# Design review: a nanobody against translation initiation factor IF-1

The target was translation initiation factor IF-1 from Ruegeria pomeroyi.

Target sequence: MAKEDTLEFPGVVKELLPNATFRVELENGHEIIAHTAGKMRKNRIRVLAGDKVQVEMTPYDLTKGRINYRFK

Starting nanobody (VHH), numbered sequentially along the chain: QVQLVETGGGLVQPGGSLRLSCTASGFTINDYFMYWVRQAPGKGLEWLSGILKGTDLTSYARSVKGRFTISRDNAKNTLYLQMNSLQPDDTAVYFCVKIDKETGNLVRGSYWGQGTQVTVSS

This is the structural model for those sequences.
């Protein structure tokens, strides 16, 4: 498998969950459980319900993802 | 009954183009994540591209970005892969895959077509 092959889509944070995870809904209503990328945690970027984000998912498991950045 | 039938493979020279088609029956293609995946001789599976259900949003593997284009024709219930600038390393069996809604897993619960052979050779 290629190291950097991922699906990237915009989404909206619907709910904050325990352990710094987030329920994110894609444009088509598909939901994933995501965590923030290390860069966002390092920079202490807060993610709140309603935020527009870009998520990255592995093509091998579409139930989980990573928030790469927050739009605005 | 779910079926996926890939067509359009064949022998092509380096630099050439092919368009693969995947005609689906037994389900509505727009309701699922749909992928193109390939397997070269003696190699593992390589995800190439996907189209997000219900949208025009697409993603591509780095190895094919800029050369391959995935598209969907909902009226014909058909998925396409336009392949340009083909190279010998693109030689493989190409599969259309319907991703299972519940698992989201490429293998478990997902449905695969029979594959179509693409051979790029001078």
């Amino acid at each position: 498998m290629a190291k950097e092959d991922t699906l990237e889509f915009p989404g909206v944070v619907k709910e904050l969950l325990p352990n710094a995870t987030f329920r994110v809904e894609l444009e088509n209503g598909h939901e994933i459980i995501a965590h923030t990328a290390g860069k966002m945690r390092k920079n202490r970027i807060r993610v709140l319900a309603g935020d527009k984000v870009q998520v990255e998912m592995t093509p091998y498991d579409l139930t989980k993802g990573r928030i790469n950045y927050r739009f605005k | 009954q779910v079926q996926l039938v890939e067509t359009g493979g064949g022998l092509v020279q380096p630099g050439g183009s092919l368009r693969l088609s995947c005609t689906a029956s037994g389900f509505t293609i727009n309701d699922y994540f749909m992928y193109w995946v390939r397997q070269a001789p003696g190699k593992g599976l390589e995800w190439l591209s996907g189209i997000l259900k219900g949208t025009d949003l697409t993603s591509y593997a780095r190895s094919v970005k800029g050369r391959f284009t995935i598209s969907r024709d909902n009226a014909k219930n058909t998925l396409y892969l336009q392949m340009n600038s083909l190279q010998p390393d693109d030689t493989a069996v190409y599969f259309c895959v319907k991703i299972d809604k519940e698992t989201g897993n490429l293998v478990r619960g997902s449905y695969w077509g029979q594959g179509t052979q693409v051979t790029v050779s001078s």

All structures and changes in binding described here were computed, and none was measured.

## S59K

Replacing serine with lysine at position 59, in the binder's CDR2, was predicted to leave binding about the same. The starting design could not be placed on the target with confidence. The variant could, with K59 lying against target L7 and F9 and hydrogen bonding to the backbone of target E8. These contacts brought no clear advantage, so the starting design remained the current lead.

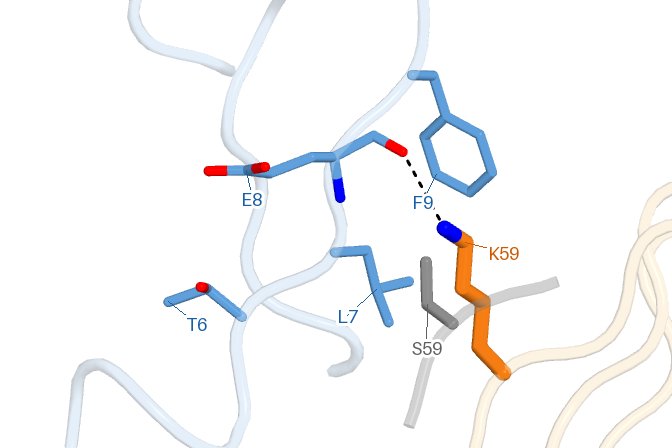
S59K is shown with the old side chain in gray, the new one in orange and target T6, L7, E8 and F9 in blue. Dashes in these pictures mark polar contacts in a single prediction; some don't hold up in repeat predictions, and the text doesn't count them.

## F33P

In CDR1, F33P was computed to be unfavorable. Neither the current lead nor the variant had a reliable binding geometry, so contacts could not explain the result. Proline removes both the aromatic ring and the backbone NH, and either loss may have mattered.

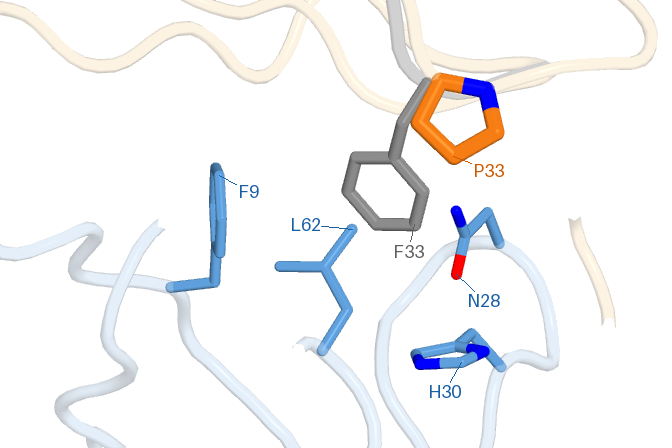
F33P is shown beside target F9, N28, H30 and L62.

## I99H

The CDR3 edit I99H was expected to hurt binding. It exchanged a branched hydrocarbon for a more polar ring, but the binder's placement was uncertain before and after, leaving the cause unresolved.

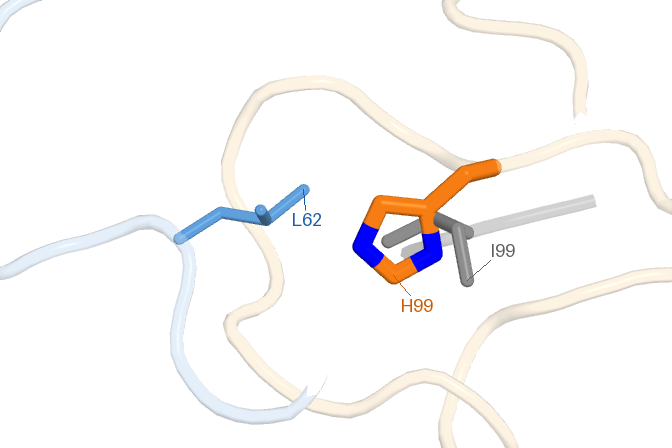
I99H is shown with target L62.

## F33R

Arginine at CDR1 position 33, F33R, was predicted to diminish binding. Again there was no dependable model of the complex. A flexible, charged side chain may simply have been a poor substitute for a hydrophobic ring.

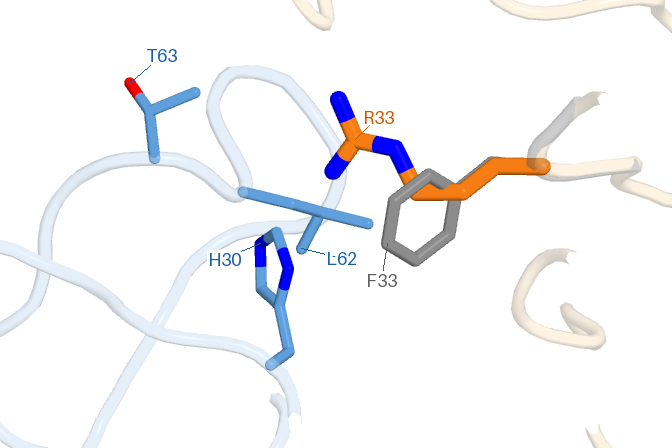
F33R is shown with target H30, L62 and T63, with the old binder superimposed on the new pose.

## S59F

The CDR2 edit S59F was computed to be roughly neutral. Unlike the current lead, this variant had a well-defined placement, in which F59 rested against target L7 and F9. Lysine had reached the same hydrophobic pair, and neither larger side chain offered a predicted gain over serine.

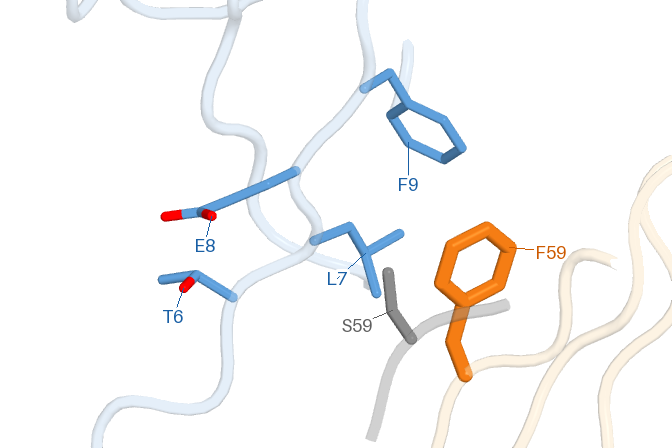
S59F is shown beside target T6, L7, E8 and F9.

## K53Q

Also in CDR2, K53Q was expected to make little difference. No contacts could be assigned to K53, whereas Q53 lay against target N28 and hydrogen bonded to it through both backbone and side chain. Pairing these amides was chemically reasonable, but it did not displace the starting design as the current lead.

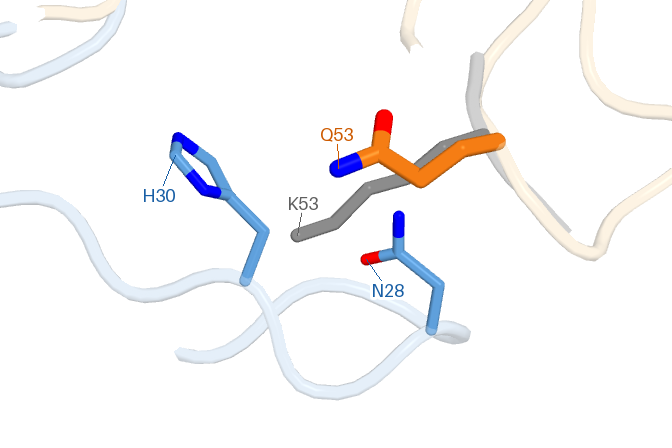
K53Q is shown with target N28 and H30.

## K53P

Proline at the same CDR2 position, K53P, was predicted to boost binding greatly. The previously uncertain complex took on a defined geometry, with the backbone of P53 hydrogen bonded to N28, in a target loop.

Glutamine had also made a backbone bond to that residue and had also removed the lysine's charge, so neither feature alone explained the gain. Proline restricts backbone rotation, and it may have held CDR2 in a shape suited to the target. This variant became the current lead.

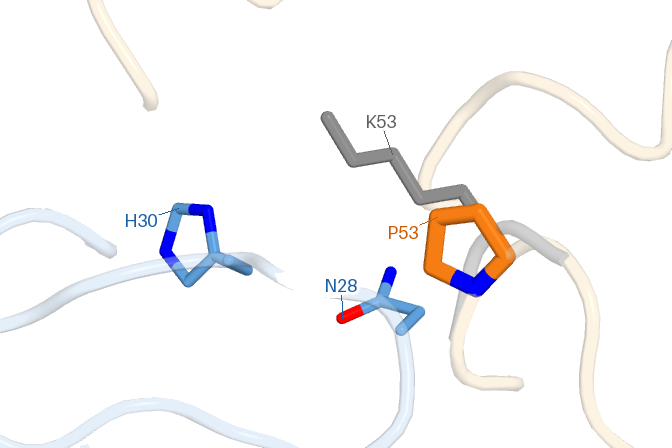
K53P is shown with target N28 and H30.

## N105S with P53 in place

Shortening a polar CDR3 side chain through N105S left predicted binding essentially unchanged. Both asparagine and serine only grazed target Y60, which suggested that little was at stake here in this design. Elsewhere, binder S59 lost its contact with target F9. The edit was not kept.

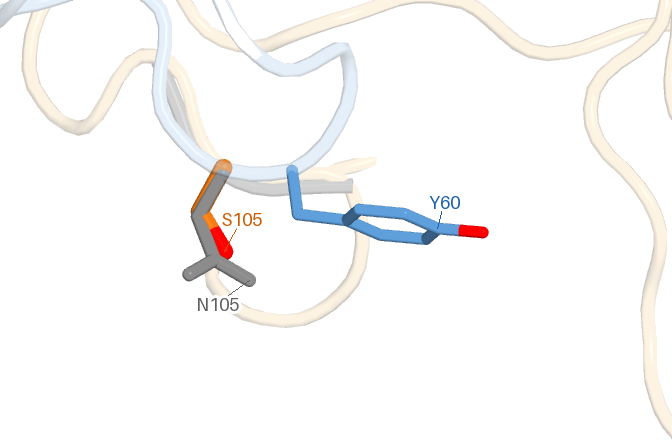
N105S is shown beside target Y60.

## G104L

The CDR3 edit G104L was computed to be favorable. Glycine had formed a backbone-to-backbone hydrogen bond with target L62 but had no side chain to offer. Leucine preserved that bond and added packing against target H30, L62 and T63. The gain probably came from covering this partly hydrophobic patch from a backbone position that was already anchored. G104L joined K53P in the current lead.

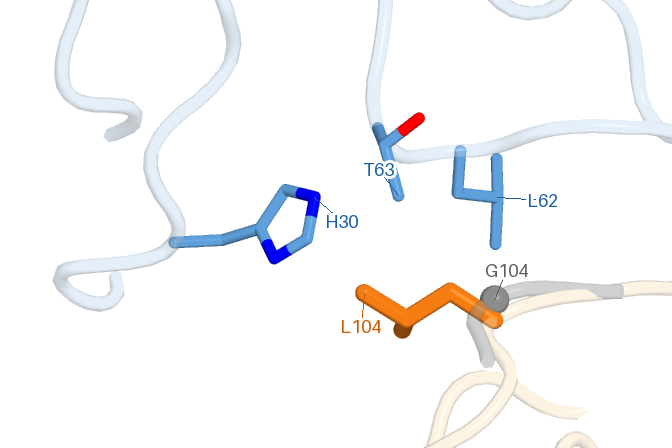
G104L is shown with target H30, L62 and T63.

## L52K

In CDR2, L52K was expected to hurt binding severely. L52 had nestled against target F9, L26 and N28, and with lysine the binder could no longer be positioned reliably. Target F9 and L26 present nonpolar side chains, so the likely problem was burying a charge where leucine had been well matched. The current lead kept L52.

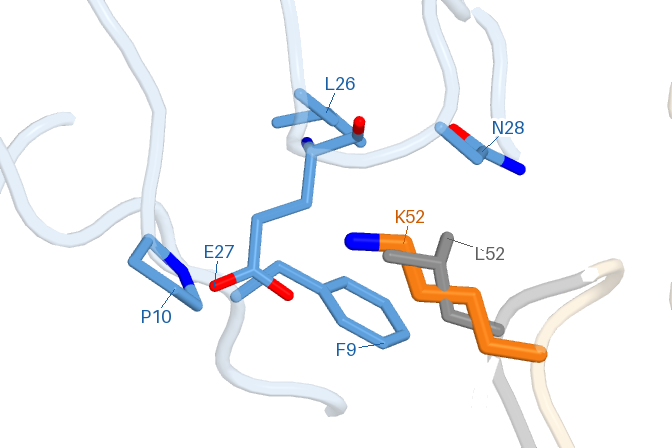
L52K is shown among target F9, P10, L26, E27 and N28.

## N105S with P53 and L104 in place

Applied to the current lead that now carried L104, N105S was predicted to boost binding. Residue 105 hydrogen bonded to the backbone of target Y60 both before and after, and the differences lay further along CDR3. Binder L106 gained packing and a backbone-to-backbone hydrogen bond with target P59, while binder V107 came into contact with target Y60.

The smaller serine may have let the loop settle closer to the target. Since the same edit had been neutral beside G104, its predicted benefit appeared to depend on the neighboring leucine. N105S was carried forward with K53P and G104L.

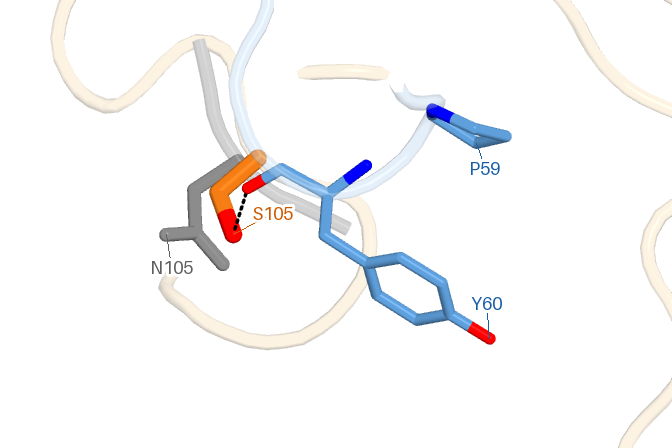
N105S is shown beside target P59 and Y60.

## L106Y

At the next CDR3 position, L106Y was computed to be unfavorable. Tyrosine still touched target P59 and Y60, as leucine had, but the backbone hydrogen bond to P59 disappeared. Binder F33 also lost its contact with target L7. The bulkier ring may have kept the backbones apart and shifted the binder, and the edit was set aside.

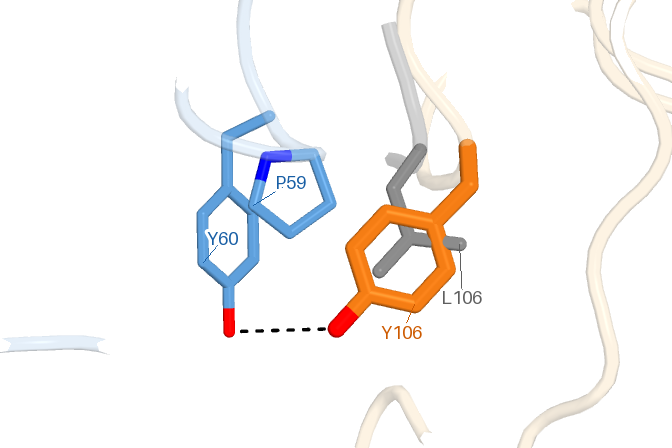
L106Y is shown with target P59 and Y60.

## F33V

The CDR1 edit F33V was predicted to diminish binding sharply. In the current lead, F33 spanned target L7, H30 and L62, whereas the valine variant had no trustworthy placement. Valine is hydrophobic but short, which suggested that this site needed the reach and flat face of the ring as well as its nonpolar character.

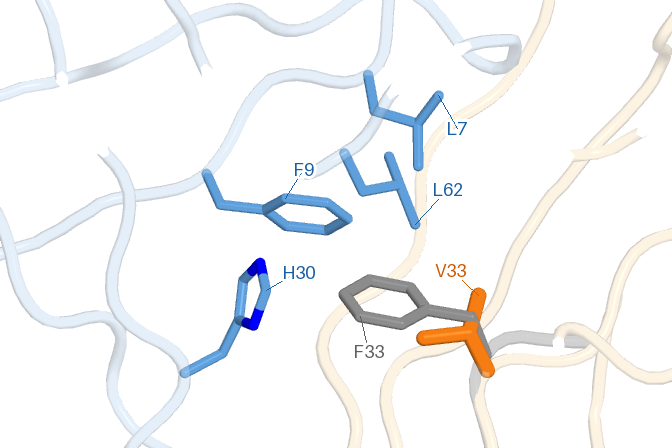
F33V is shown among target L7, F9, H30 and L62.

## T55Y

Introducing tyrosine into CDR2 with T55Y was expected to hurt. Y55 retained threonine's packing against target E27 and N28 and added a hydrogen bond to the backbone of E27. However, binder L52 parted from target L26, and binder S59 from target F9. Accommodating the larger residue seemed to cost more in neighboring packing than the new bond returned, so T55 stayed.

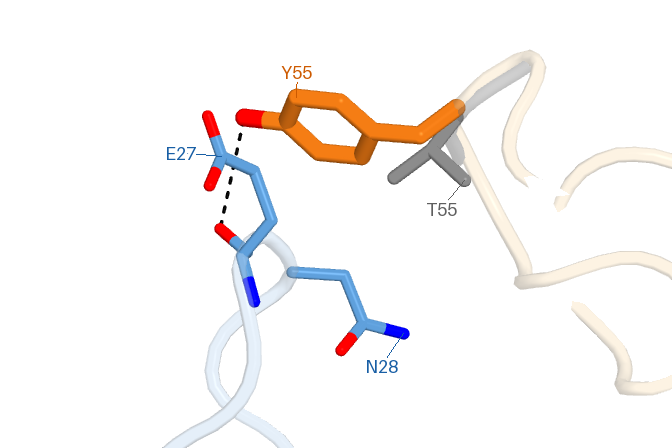
T55Y is shown beside target E27 and N28.

## L52W

Enlarging CDR2 position 52 through L52W was computed to be strongly unfavorable. Leucine's fit against target F9, L26 and N28 gave way to a complex too uncertain to interpret. Tryptophan is largely hydrophobic, so its bulk was the probable obstacle. Together with L52K, this pointed to a site selective for both size and polarity.

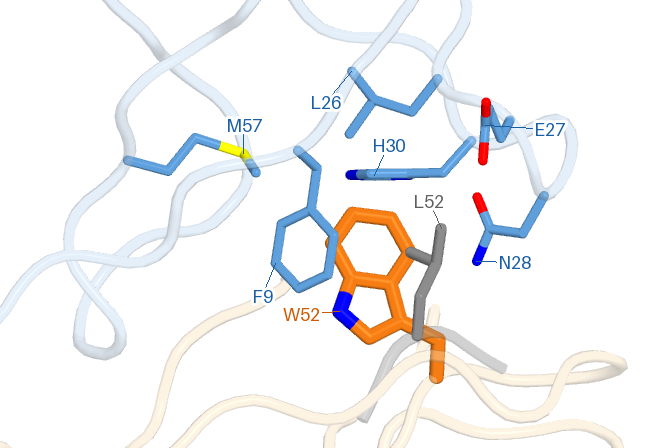
L52W is shown among target F9, L26, E27, N28, H30 and M57.

## F33N

Asparagine in CDR1, F33N, was expected to hurt binding badly. Without the ring that had lain across target L7, H30 and L62, no reliable arrangement emerged. A small polar amide was presumably unable to cover that surface. Proline, arginine, valine and asparagine had all fared worse than phenylalanine, consistent with a need for its aromatic side chain.

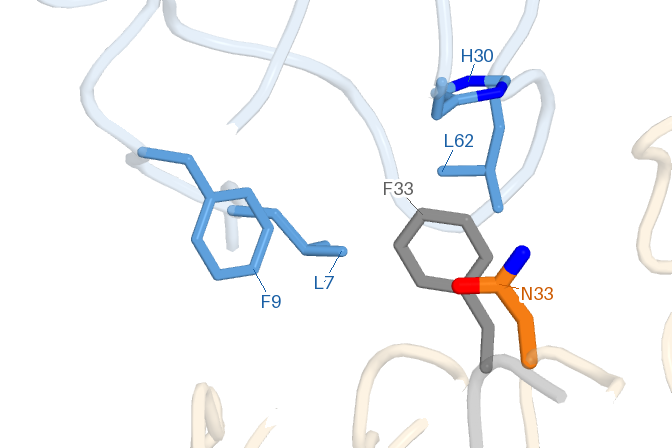
F33N is shown among target L7, F9, H30 and L62.

## L106F

The CDR3 edit L106F was predicted to diminish binding. F106 remained against target Y60 but lost both the packing and the backbone hydrogen bond that leucine had made with target P59. Binder S105 also lost its bond to the backbone of target Y60, and binder V107 no longer packed against that residue. Because tyrosine had also been unfavorable, the ring itself was a likelier cause than the hydroxyl.

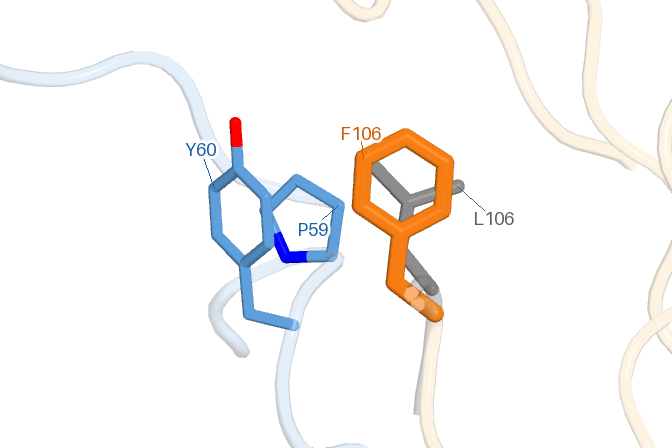
L106F is shown with target P59 and Y60.

## S59H

In CDR2, S59H was computed to be highly unfavorable. In the current lead, S59 hydrogen bonded to the backbones of target T6 and E8 while tucked against target L7 and F9. With histidine, the binder's position became uncertain, perhaps because the ring could not fit where the small hydroxyl had reached the backbone.

Lysine and phenylalanine had been neutral here, but they were compared with the starting design, which may have had no settled fit to lose. The current lead kept S59.

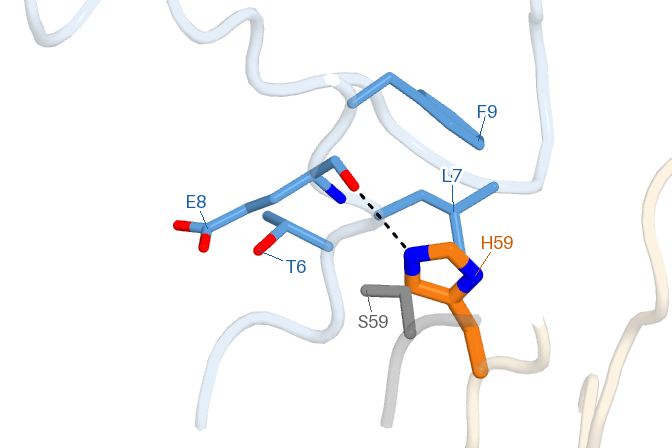
S59H is shown beside target T6, L7, E8 and F9.

## The final design: K53P, G104L and N105S

The best design overall carried K53P, G104L and N105S, which together were predicted to boost binding greatly over the start.

Final sequence: QVQLVETGGGLVQPGGSLRLSCTASGFTINDYFMYWVRQAPGKGLEWLSGILPGTDLTSYARSVKGRFTISRDNAKNTLYLQMNSLQPDDTAVYFCVKIDKETLSLVRGSYWGQGTQVTVSS

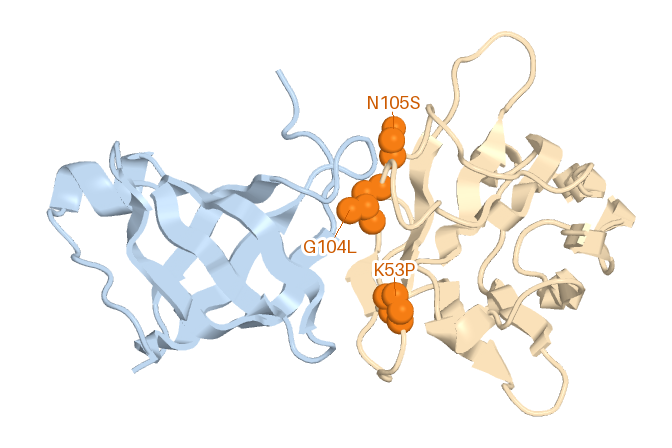
The final complex is shown with the target in pale blue, the binder in pale orange and the side chains changed by K53P, G104L and N105S as orange spheres.

## What this target wanted from a binder

The predictions favored well-sized hydrophobic side chains over the target's strands and adjoining loops. Binder position 33 did best as phenylalanine, spanning target L7, H30 and L62, and position 52 as leucine, against target F9, L26 and N28. The rest of CDR2 favored compact residues: proline at 53, probably for loop shape, threonine at 55 beside target E27 and N28, and serine at 59 to reach the target backbone.

In CDR3, the predictions favored a close fit along the target loop from P59 to T63. Leucines at binder positions 104 and 106 combined packing with backbone hydrogen bonds, and serine at 105 helped once L104 was present, with binder V107 resting on target Y60.

Other binder residues contributed to the modelled interface but were not varied. Y35 met target L7 and P59, and L57 covered target F9, P10 and E27. In the framework, W47 lay against target D5, T6, L7 and P59, A61 touched target D5, and R62 formed a salt bridge with target D5 and a hydrogen bond to the backbone of target K3.

The predictions argued against removing the ring at binder position 33, adding charge or bulk at 52, placing aromatic rings at 55 or 106, and using histidine at 59 or 99. A new contact was not enough for a predicted gain, particularly when neighboring contacts were lost alongside it.